Interviewer: The target is an ArsR/SmtB family transcription factor from Nocardia: MSERGVKGSDDDRVFKALASATRRRMLDALKAGSLTTGELCAQLPELDRTTVLQHLRVLEQAELVIGRKVGRERHLSLAPLPIKRIYDRWIGEYARAAVELLDELDSGT

The starting antibody Fv, numbered sequentially along each chain: VH: EVKLVESGGGLVKPGGSLKLSCAASGFTFSDFSMSWVRQTPEKRLEWVATILNDGSFTYSLDSVKGRFTFFRDNARNTLYLQMSSLRSEDTAMYFCSRHDYNQSFAYWGQGTLVTVSS VL: DVLMTQTPLSLPVGLGDQASISCRSSQSLSESKGDIYLEWYLQKPGQSPKLLIYKVSNRASGVPDRFSGSGSGTDFTLKISRVEAEDLGVYYCFQSNSEPPTFGGGTKLEIK

Designer: All structures and binding outcomes here are computed predictions, with no measurements behind them.

Interviewer: Is the variant with heavy T50V, heavy S104G and light E31S favourable for binding?

Designer: Very unfavourable, by prediction, with no reliable pose. Originally, heavy T50 packs against target T50 and Q54, heavy S104 grazes target D48, and light E31 pairs with target R49. Losing that charge pair may contribute, but the substitutions cannot be separated.

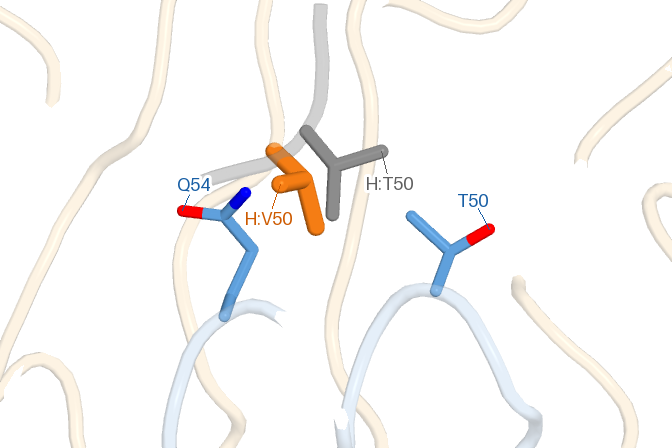
Heavy T50V beside target T50 and Q54, with the old side chain gray, the new orange and target residues blue. Here and below, any dashes link polar atoms that lie close in one sampled model; the text goes by what most predictions agree on, which may be fewer bonds.

Interviewer: What affinity change is expected from heavy D54N, heavy F57Y and light E31I?

Designer: A large predicted decrease, again without a dependable pose. Neutral replacements cannot keep the salt bridges from heavy D54 to target R23 and light E31 to target R49. Tyrosine also adds a hydroxyl where heavy F57 lies against target Q54, R57 and V58.

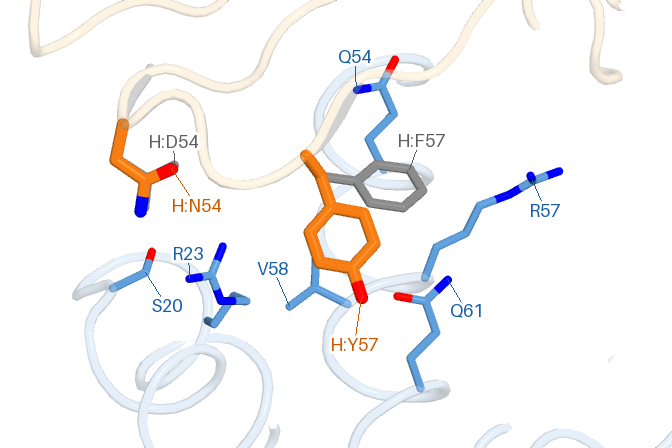
Heavy F57Y and D54N near target R23, Q54, R57 and V58.

Interviewer: Do heavy L52Y, Y59F and S104E make a weaker binder?

Designer: Yes, far weaker in the model, which cannot place it confidently. Heavy L52 fits against target T51, Q54 and H55, where tyrosine may be too bulky. Heavy 59 loses its hydroxyl, and heavy 104 puts an acid near target D48.

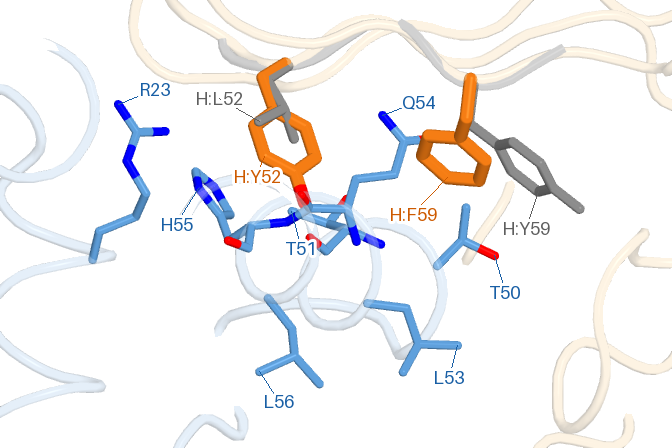
Heavy L52Y and Y59F near target T51, Q54 and H55.

Interviewer: Will the target be bound less tightly after heavy Y59F, light G34I and light S96D?

Designer: Yes, much less, the prediction says, and no trustworthy pose emerges. Heavy Y59 rests on target Q54 and R57. The small light G34 and S96 skim target G38 and R49 respectively, so larger residues might crowd them.

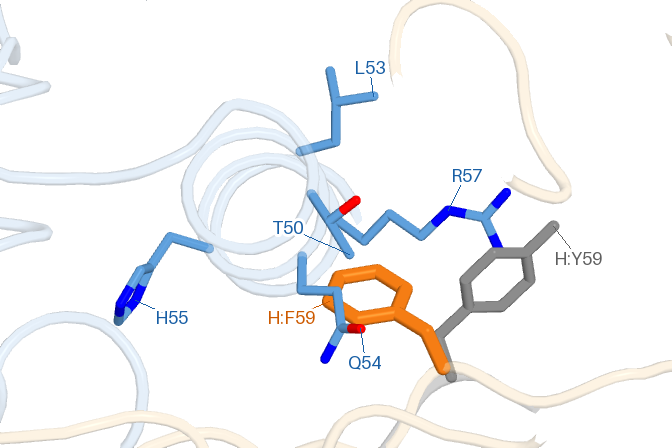
Heavy Y59F near target Q54 and R57.

Interviewer: Are heavy Y59W, heavy Y101F and light G34S favourable?

Designer: They are predicted to be strongly unfavourable. Tryptophan enlarges the ring beside target Q54 and R57, heavy 101 loses a hydroxyl near target P45 and E46, and light 34 gains a side chain. With the pose uncertain, the cause is unclear.

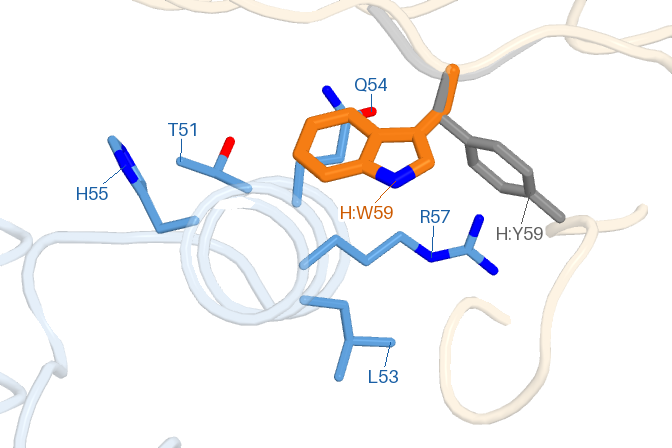
Heavy Y59W near target Q54 and R57.

Interviewer: How should affinity change with heavy N102S, light Y37F and light N97H?

Designer: It is predicted to rise, making this the parent sequence. In CDR-H3, heavy S102 keeps asparagine's hydrogen bonds to the target P45 backbone and adds a backbone bond to target L47. Light F37 packs against target C41 as well as R49, while light H97 preserves a backbone bond to R49. A smaller side chain and a less polar ring may seat the loops better.

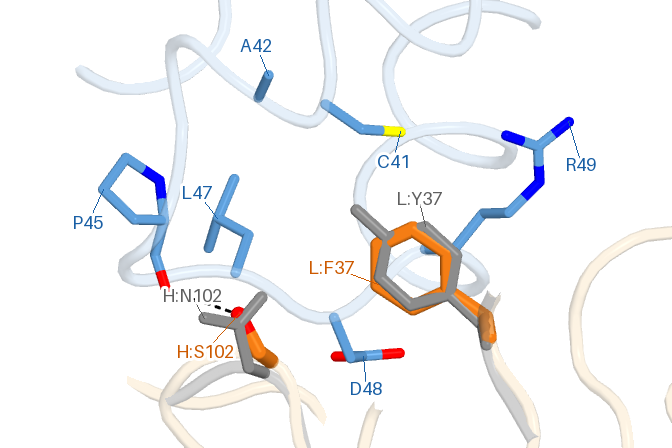
Heavy N102S and light Y37F near target C41, P45, L47 and R49.

Interviewer: Do heavy S33A, N53D, F57D and Y59S weaken binding?

Designer: No, predicted binding strengthens, and all four join the parent sequence. In CDR-H2, heavy D57 replaces ring packing with a salt bridge to target R57 and hydrogen bonds to target Q54, still touching V58. That polar match plausibly outweighs heavy A33 losing a hydrogen bond to target T51 and heavy S59 no longer reaching target R57. Heavy 53 only brushes target H55 either way.

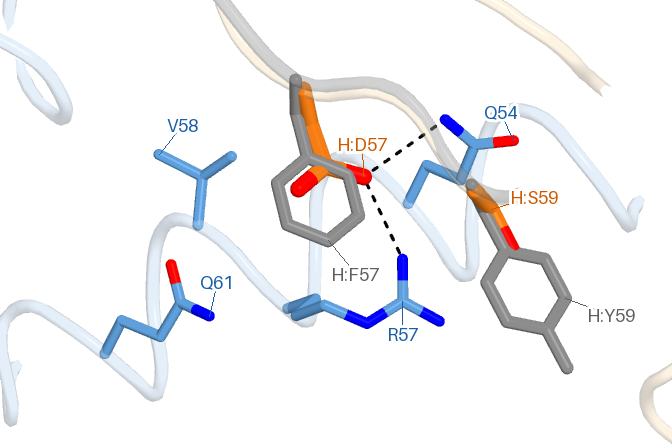
Heavy F57D and Y59S near target Q54, R57 and V58.

Interviewer: Is the target held less tightly with heavy S56T, H99R and Y101D plus light H97N?

Designer: Yes, less tightly in the model. Heavy R99 forms a salt bridge with target D48 but gives up histidine's packing there and on target T50. Heavy T50 and L52 lose packing too, suggesting that arginine disturbs the fit. Heavy T56 drops a backbone bond to target K16, heavy D101 only grazes target E46, and light N97 packs less against target R49.

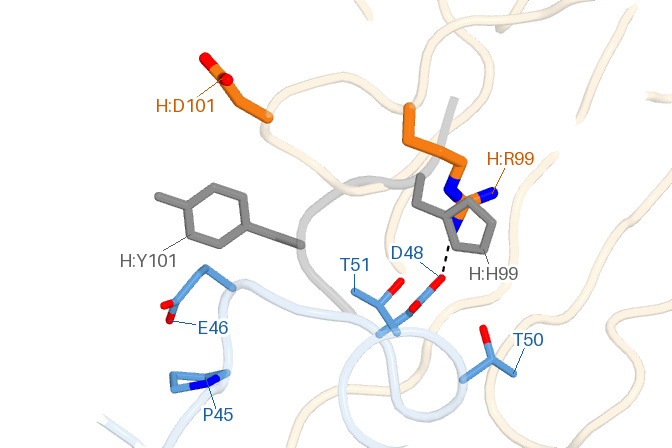
Heavy H99R and Y101D near target E46, D48 and T50.

Interviewer: Are heavy A33S, T50N and S102M with light S96E favourable?

Designer: Unfavourable, as computed. Heavy S33 and N50 gain hydrogen bonds to target T51 and T50 respectively, but heavy M102 loses the bonds to the target P45 and L47 backbone. Light E96 makes new hydrogen bonds while bringing its charge close to target D48. Those costs may outweigh the gains.

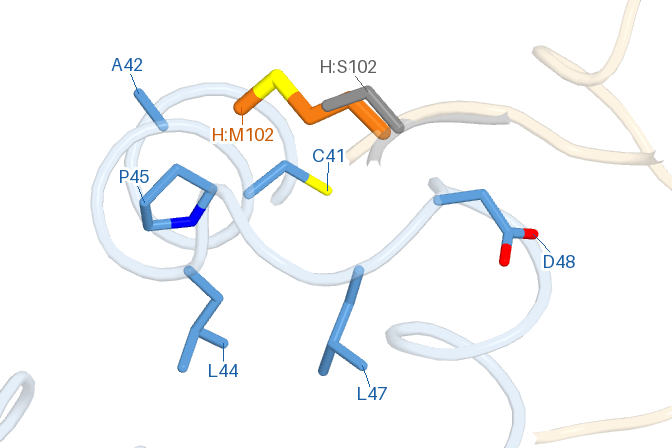
Heavy S102M near target P45 and L47.

Interviewer: What affinity change do you expect from heavy L52F, D57G and S59A?

Designer: A large predicted drop. Glycine gives up all of heavy D57's contacts, including the salt bridge to target R57. Heavy F52 shifts from target T51 towards V58, and the bridge from heavy D54 to target R23 disappears. Heavy A59 still touches target Q54, so the other two substitutions seem likelier causes.

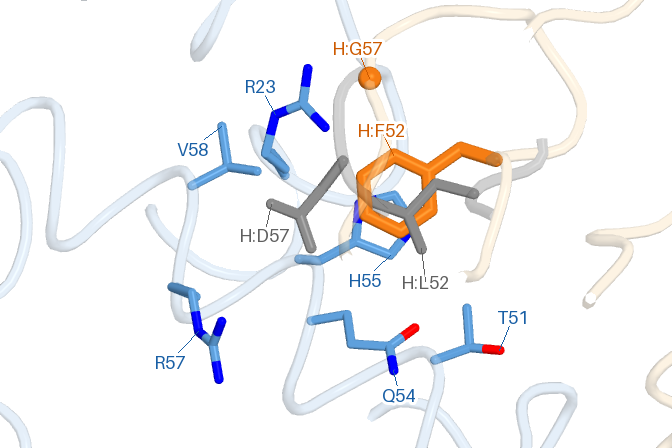
Heavy L52F and D57G near target T51, Q54, R57 and V58.

Interviewer: Do heavy G55A, S56T and Y101D give a weaker binder?

Designer: No, a stronger one by prediction, which becomes the parent sequence. Heavy T56 keeps the hydrogen bond to target R23 and trades a backbone bond to target K16 for packing. Heavy D101 touches target E46 as tyrosine does, and heavy A55 makes no lasting contact, so contacts explain little. S56T and Y101D also appear in the earlier H99R variant, whose loss therefore more likely reflects H99R or light H97N.

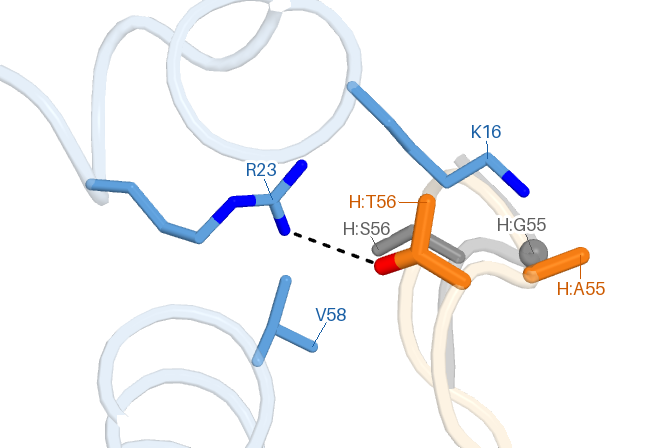
Heavy S56T and G55A near target K16, R23 and V58.

Interviewer: Will binding loosen after heavy H99Y with light S30Q, F37D and E99Y?

Designer: Yes, greatly in the prediction, leaving no credible pose. The variant replaces heavy H99 at target D48, light F37's ring against target C41 and R49, and light E99's salt bridge to target R57. Any of these could matter, whereas light S30 only skims target R72.

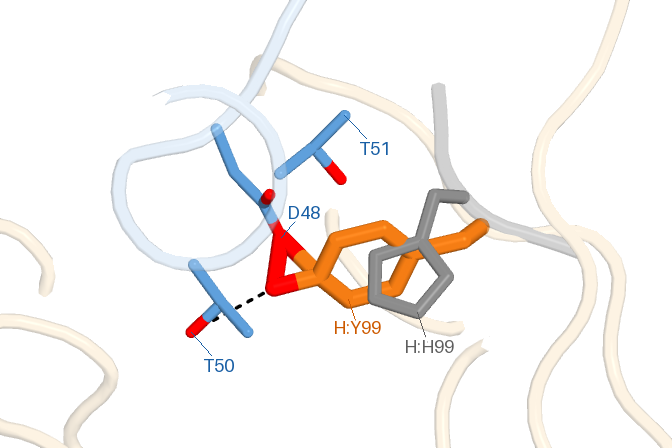
Heavy H99Y near target D48, T50 and T51.

Interviewer: Are heavy D53G, S59Q and H99R favourable?

Designer: The model finds them unfavourable. Heavy G53 loses a faint touch on target H55, and heavy Q59 reaches target R57. Heavy R99 bonds to target D48, T50 and T51, yet heavy T50 and L52 again lose packing on those threonines. The repetition suggests that compact histidine fits better.

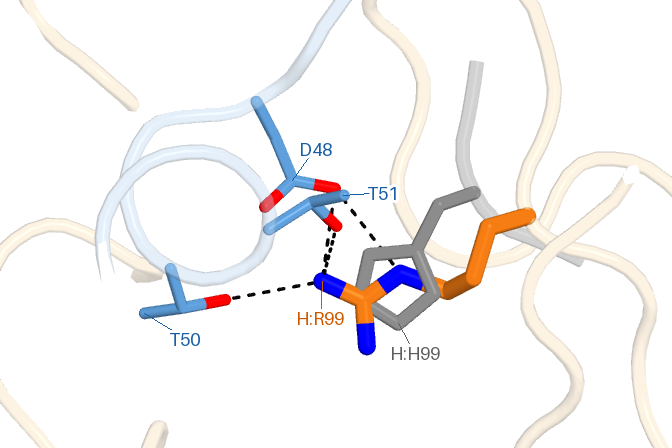
Heavy H99R near target D48, T50 and T51.

Interviewer: What happens to affinity with heavy T56S, T58E and D101H plus light H97R?

Designer: No appreciable change is predicted, so the parent sequence stays. Heavy S56 and H101 gain backbone bonds to target K16 and E46 respectively, while heavy 58 remains peripheral. Light R97 bonds to the target R72 backbone but sits near the positive charges of target R49 and R72, perhaps cancelling the gains.

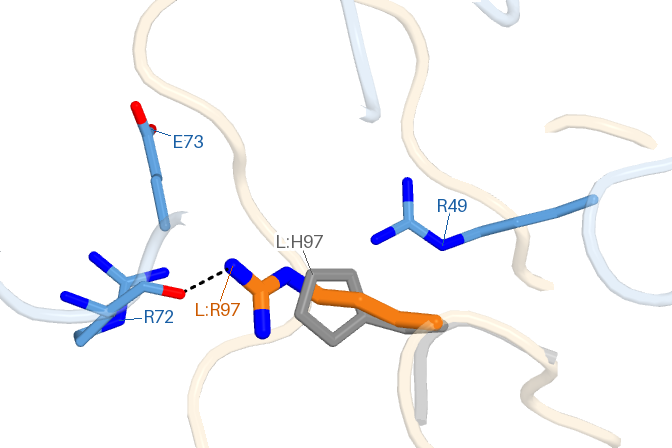
Light H97R near target R49, R72 and E73.

Interviewer: Does heavy S102D with light S30G, S32P and E99R weaken binding?

Designer: Yes, predicted binding is far weaker, and the pose changes. Light R99 reverses the charge that pairs with target R57 and ends up near target R49. Light P32 loses serine's bonds to target E73, light G30 makes no stable contact, and heavy D102 leaves target P45 and L47 for Q54.

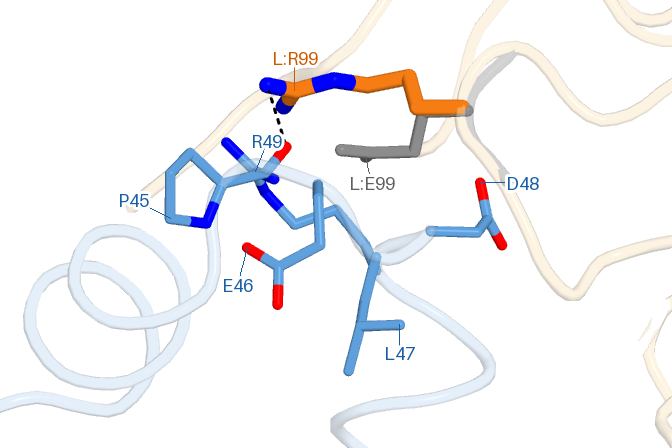
Light E99R near target D48 and R49, with the parent overlaid on the variant's pose.

Interviewer: Is the target bound less tightly after heavy S59D with light S28G and G34S?

Designer: No, about equally tightly in the model, so the parent sequence stays. Heavy D59 adds a salt bridge to target R57, and light S34 packs against target G38. However, light G28 loses a hydrogen bond to target R72 and light E31 loses its bridge to target R49, plausibly evening things out.

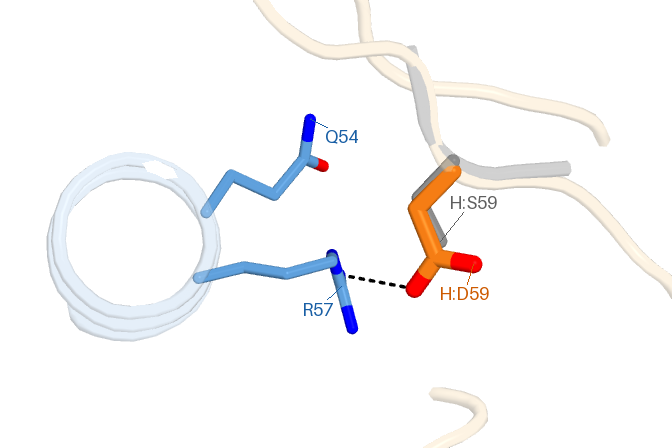
Heavy S59D near target Q54 and R57.

Interviewer: Which design is best overall, and what does this target want?

Designer: The best carries heavy S33A, N53D, G55A, S56T, F57D, Y59S, Y101D and N102S, with light Y37F and N97H. It is predicted to bind far better than the start, with a confidently modelled interface: VH: EVKLVESGGGLVKPGGSLKLSCAASGFTFSDFAMSWVRQTPEKRLEWVATILDDATDTSSLDSVKGRFTFFRDNARNTLYLQMSSLRSEDTAMYFCSRHDDSQSFAYWGQGTLVTVSS VL: DVLMTQTPLSLPVGLGDQASISCRSSQSLSESKGDIFLEWYLQKPGQSPKLLIYKVSNRASGVPDRFSGSGSGTDFTLKISRVEAEDLGVYYCFQSHSEPPTFGGGTKLEIK

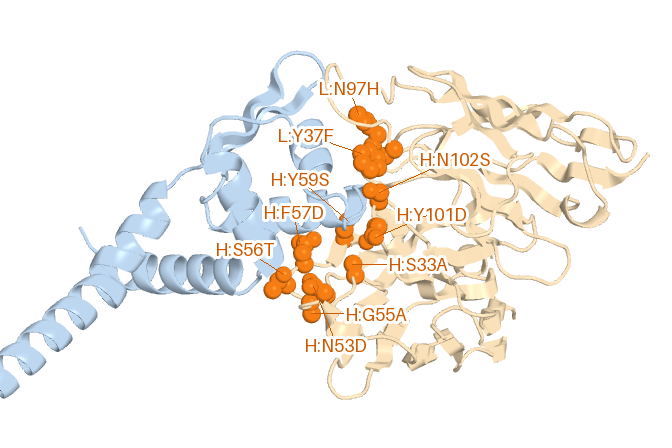
The whole final complex, with the target pale blue, the binder pale orange and side chains that differ from the start as orange spheres.

Designer: The predictions favour acids facing the target's arginines: heavy D54 at R23, heavy D57 and light E99 at R57, and light E31 at R49. They favour compact packing by heavy T50, L52 and H99 along the target helix around T50 to H55, and light F37's ring against target C41 and R49. Small hydroxyl residues suit heavy 56, heavy 102 and light 32, which bond to target R23, the P45 backbone and E73 respectively. Heavy 59 and 101 need no aromatic ring.

They disfavour larger residues at heavy 52 and 99, stripping the acids, and placing like charges together, even when extra hydrogen bonds form. Since every variant combines substitutions, each preference remains an inference.